User: The target is a BON domain-containing protein from Blastopirellula: MSAADRCLELANRVRHALELLGYPDLNHISCEASSTDEITLRGSTNSLYLRQAAHAVAQHVPGVQKVRNRIVVLDSAQPAV
The starting minibinder is: SKKKMKVVKKMKRIAKKAAKKDIKSKKAKKKALKEINKIAKEAADDVKKGRNPMALVIMLVRLIKLLPPLMSEKAMGRFPYDISNN

Computed backbone of the complex, before any changes:
């Protein structure tokens, strides 16, 4: 199995794991394997909670050793402080 | 498998600590602690059977969905994914 195939499989496992969370905001988060054991998350959300949830879930997917979190938290639905 | 069981135990402990700190209602806290025990037992069983490679992800998802209002950025950063995978 090629390294490219392993990267695709890893990214697909992470995608599946994010879908388990079931939050619609995460549907637009891209996950890309930057190596056979590293995932980069990109996109935006209006929830710091969801950014952190996506990171935590990706980190625990089998085969993931490192997560680079490039999700940007937007200010438009900030919880009351 | 031994590493995965350590993660299950760590996730359980951190979730219970967060529930004790962040849930103010005694009724809601007891219910959450009971559910955390159930989630951890089911995850441990899945880990021991070895047939579900997503067992830890499922445990984490269930914990996140159980406690979403109470999981701050700091609490989520303490889940064992930072400690156990690196």

Advisor: All structures and binding effects here are computed predictions, not measurements.

User: Does binding get worse or better with V61M?

Advisor: Much worse, by prediction. The binder's Val61, in helix 3, packs against the target's Leu20 and Leu21. With methionine no reliable pose emerges, perhaps because the longer chain does not fit.

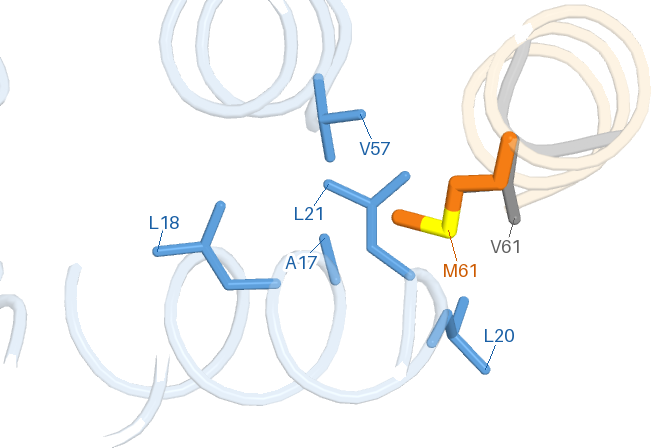
V61M on the earlier pose near target Leu20 and Leu21, with the old side chain gray, the new one orange and target residues blue. These views use one predicted model apiece and draw its polar contacts as dashes; a bond that most other predictions lack is treated as absent in the text.

User: How does I64S with Y81E compare with the running best?

Advisor: Its predicted affinity falls far short. The binder's Ile64 rests on target Leu21, Tyr49 and Ala53, and its Tyr81 on Ala56, Gln59 and His60. Two large side chains become polar or charged and the pose turns uncertain, but neither replacement can be blamed alone.

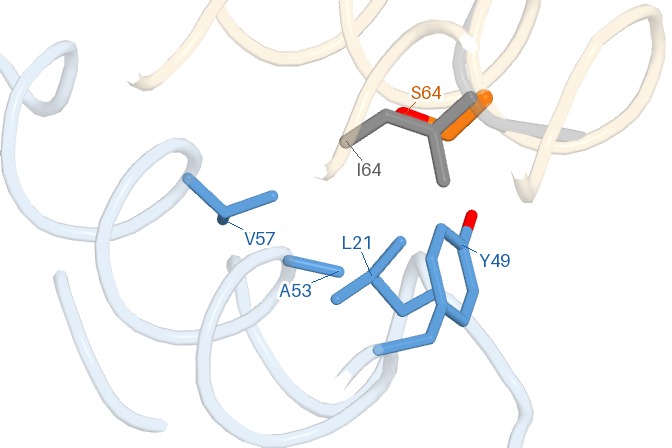
I64S near target Leu21, Tyr49 and Ala53.

User: Suppose I introduce E73Y and P80Y. What happens?

Advisor: Predicted binding increases, making this the running best. Both helix 4 positions previously only graze the target. Tyr73 now packs on target Tyr49 and Pro79, and Tyr80 on Tyr49, Gln52 and Ala53. The rings plausibly bury more surface, though their contributions cannot be separated.

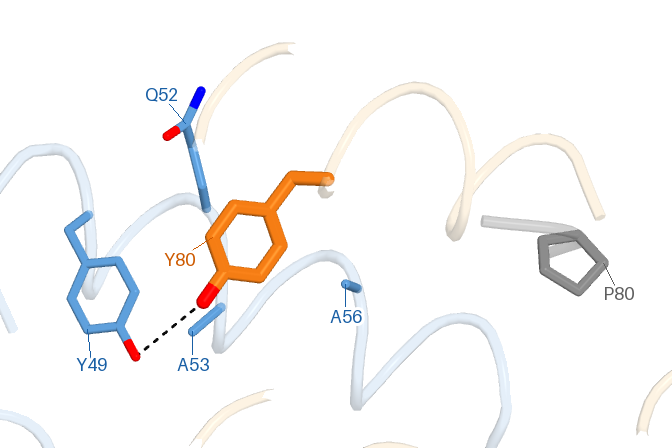
P80Y near target Tyr49, Gln52 and Ala53, with the old binder on the new pose.

User: What is the expected outcome of V61S with N86L?

Advisor: Probably diminished binding. Ser61 only brushes the target's two leucines, and the binder's last residue trades a hydrogen bond to target His60 for packing against it. Either could contribute.

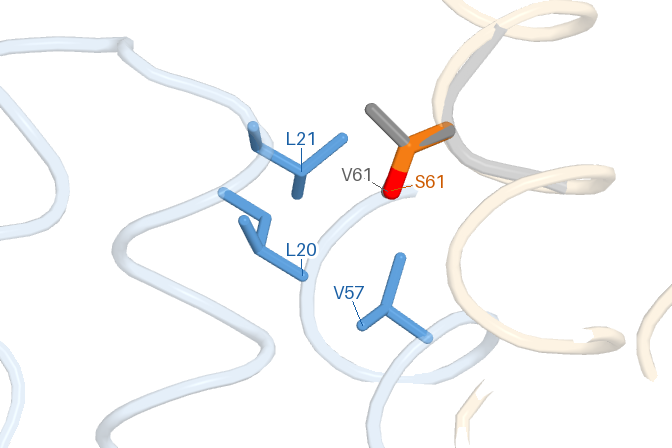
V61S near target Leu20 and Leu21.

User: Is the mutant with P53M and V61T predicted to bind more strongly?

Advisor: No, far more weakly. The binder's loop residue Pro53 hardly reaches target Pro62, while threonine brings a hydroxyl to Val61's oily site. No dependable pose remains, and either replacement could be responsible.

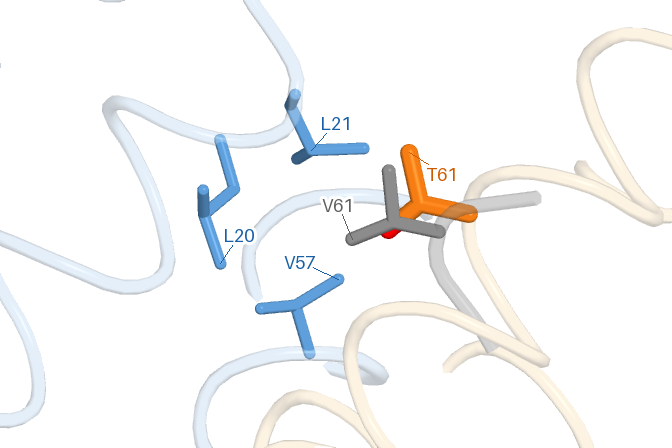
V61T on the earlier pose near target Leu20 and Leu21.

User: Is V61K better or worse for binding?

Advisor: Much worse, the prediction says, with no convincing pose. Lysine is long and charged, so the target's Leu20 and Leu21 seem to favor something compact and nonpolar.

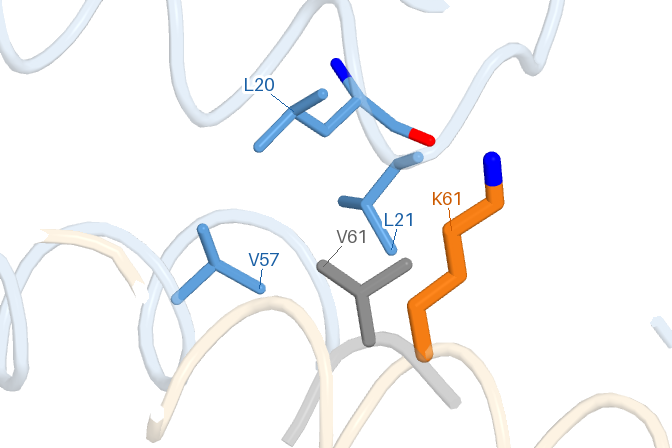
V61K on the earlier pose near target Leu20 and Leu21.

User: How does P69V compare with the running best?

Advisor: It falls well below in predicted affinity. The binder's Pro69, in helix 3, packs on the target's terminal Val81. Valine is also nonpolar, so that contact hardly explains why the pose becomes uncertain; proline may shape the backbone here.

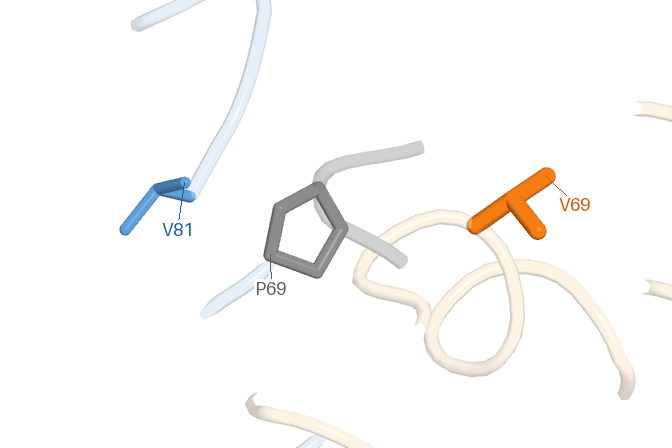
P69V on the earlier pose near target Val81.

User: What happens if I introduce M11T and Y73I?

Advisor: Predicted binding stays about level, so neither is kept. In helix 1, Thr11 gives up methionine's contact with target His60, and the binder's Leu60 loses target Ala56 and Val57. Ile73 retains the packing on Tyr49 and Pro79 and adds a backbone hydrogen bond to Tyr49, possibly compensating.

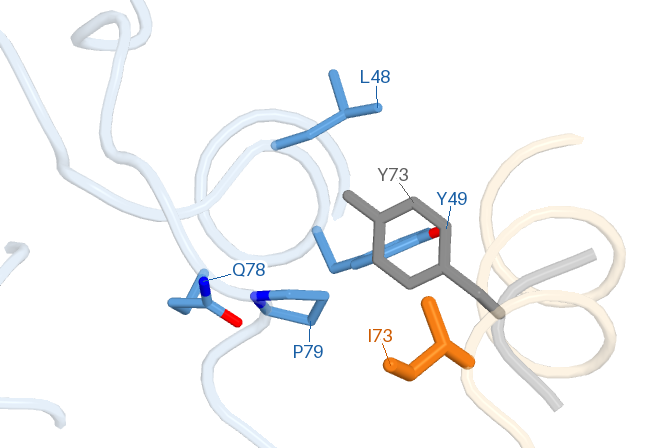
Y73I near target Tyr49 and Pro79.

User: What outcome is expected for K65G?

Advisor: Probably greatly diminished binding. The binder's Lys65 hydrogen-bonds to the backbone of target Leu20 and Leu21 and packs on Leu21. Glycine has no side chain to do this and may loosen helix 3; no trustworthy pose results.

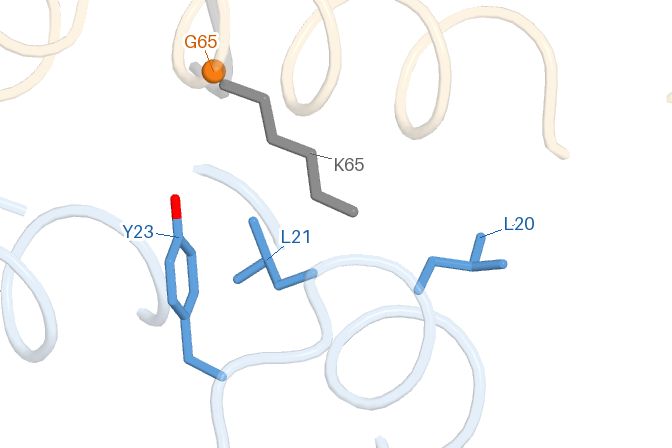
K65G on the earlier pose near target Leu20 and Leu21.

User: Is V57S predicted to strengthen binding?

Advisor: No, it appears to weaken it sharply. The binder's Val57, in helix 3, nestles against target Ala17, His60 and Val61. Serine offers a hydrogen bond to the His60 backbone, which apparently cannot replace that packing.

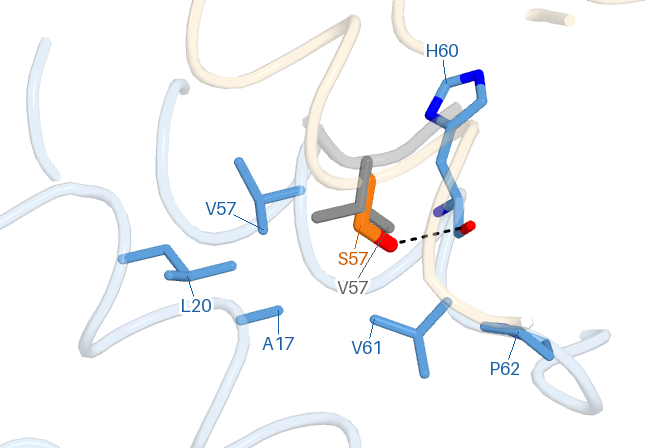
V57S near target Ala17, His60 and Val61.

User: Does Y73D with M76I make binding worse or better?

Advisor: Most likely neither, so the running best stands. Asp73 exchanges packing on target Tyr49 and Pro79 for a backbone hydrogen bond to Tyr49, while Ile76 packs on Tyr49 as methionine does. Position 73 seems not to need a ring.

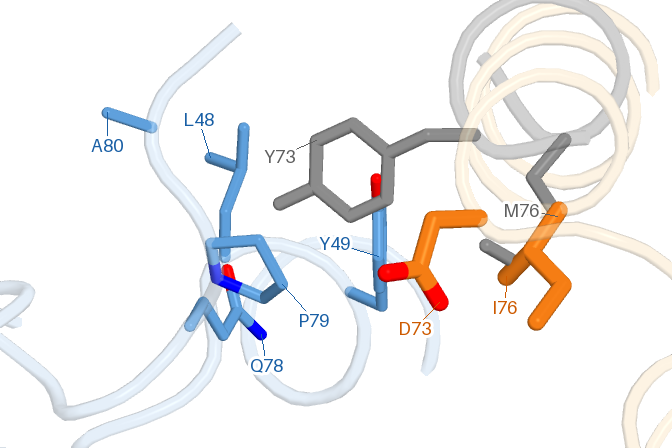
Y73D and M76I near target Tyr49 and Pro79.

User: How does Y73M with N86Y compare?

Advisor: Its predicted affinity falls short. Met73 scarcely meets target Tyr49, whereas Tyr86 keeps the hydrogen bond to target His60 and adds packing. The loss at 73 may matter, but the effects are not separable.

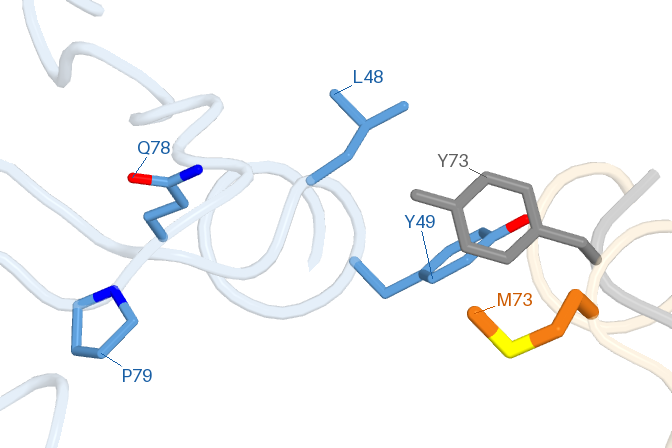
Y73M near target Tyr49 and Pro79.

User: Suppose I introduce I64F. What happens?

Advisor: Modelled binding decreases. Phenylalanine keeps isoleucine's contacts with target Leu21 and Ala53 and reaches Ala56, but the binder's Lys65 stops packing on Leu21. The ring may crowd the site.

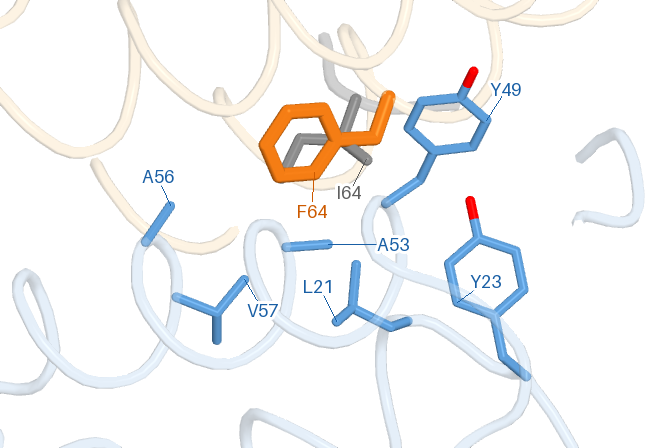
I64F near target Leu21, Ala53 and Ala56.

User: What is expected from I64S with Y73R?

Advisor: Probably much improved binding, and both enter the running best. Ser64 only skims target Leu21 and Tyr23, and Arg73 packs on Tyr49. The binder's Lys65 loses its Leu20 hydrogen bond and Leu21 packing, but its Tyr80 gains a hydrogen bond to target Tyr23 and packing on Ala56. Serine may make room for Tyr80, which the earlier I64S mutant lacks, though neither replacement is isolated.

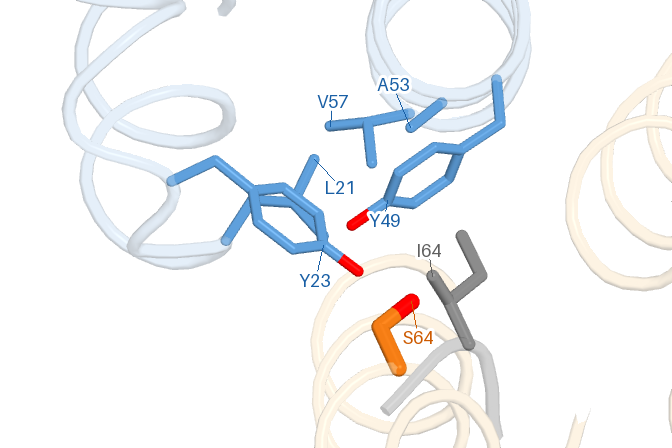
I64S near target Leu21, Tyr23 and Ala53.

User: Is P53Y predicted to bind more strongly?

Advisor: No, much more weakly. Where proline grazes target Pro62, tyrosine packs on His60. Meanwhile the binder's Arg73 loses target Tyr49 and its Ser84 loses a backbone hydrogen bond to Gln59, suggesting the binder shifts.

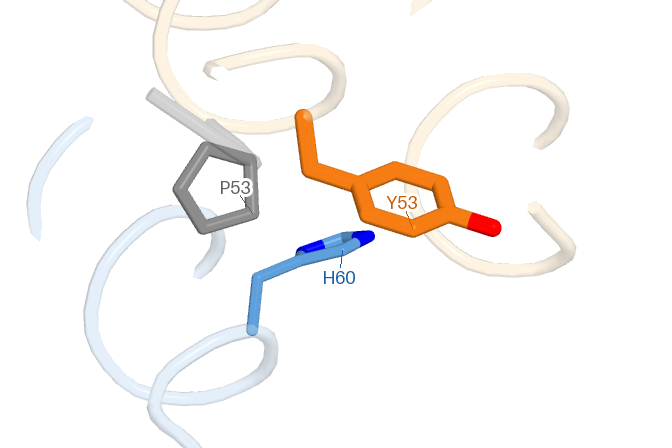
P53Y near target His60, with the old binder on the new pose.

User: Is binding worse or better with P68R?

Advisor: Better, by prediction, so it is kept. The binder's Pro68, in helix 3, has only slight contact with target Tyr23. Arginine packs on that ring and hydrogen-bonds to Tyr23 and the Leu21 backbone, probably thanks to its reach and multiple donors. The binder's Lys65 regains its bond to Leu20 and its Tyr80 packs on Tyr23, although Met76 and Tyr80 leave target Tyr49.

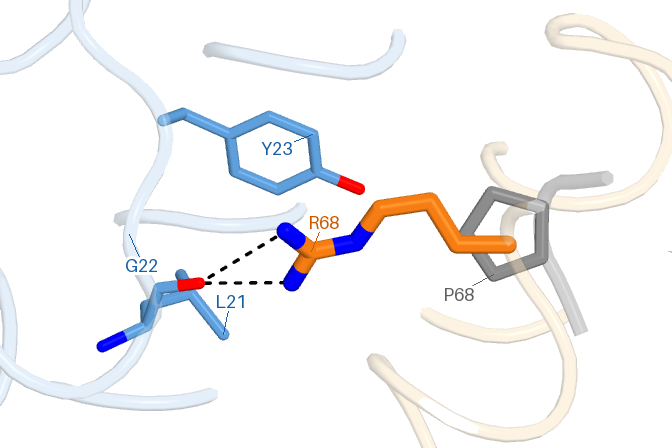
P68R near target Leu21, Gly22 and Tyr23.

User: Which design is best overall?

Advisor: The one carrying I64S, P68R, E73R and P80Y, with a confidently modelled interface and far better predicted binding than the start: SKKKMKVVKKMKRIAKKAAKKDIKSKKAKKKALKEINKIAKEAADDVKKGRNPMALVIMLVRLSKLLRPLMSRKAMGRFYYDISNN

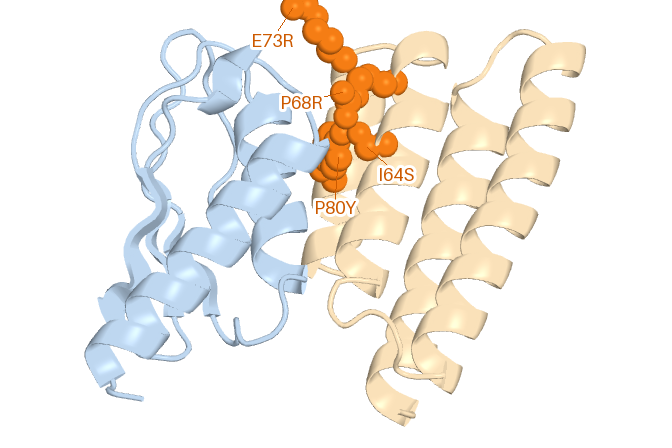
The final complex, with the target pale blue, the binder pale orange and side chains differing from the start as orange spheres.

User: What does this target want from a binder?

Advisor: The predictions favor compact nonpolar side chains on helix 3: Val57 against target Ala17, His60 and Val61, and the binder's Val61 against Leu20 and Leu21. Alongside, they favor long hydrogen-bond donors, Lys65 and Arg68, reaching the backbone of those leucines and, for arginine, Tyr23.

On helix 4, the favored design spreads Tyr80 across target Tyr23, Gln52, Ala53 and Ala56, with a small serine at binder position 64. Position 73, beside target Tyr49, appears more tolerant and holds arginine in the best design.

The predictions argue against serine at binder position 57, long or polar residues at 61, phenylalanine at 64, glycine at 65, and the replacements tried for Pro53 and Pro69.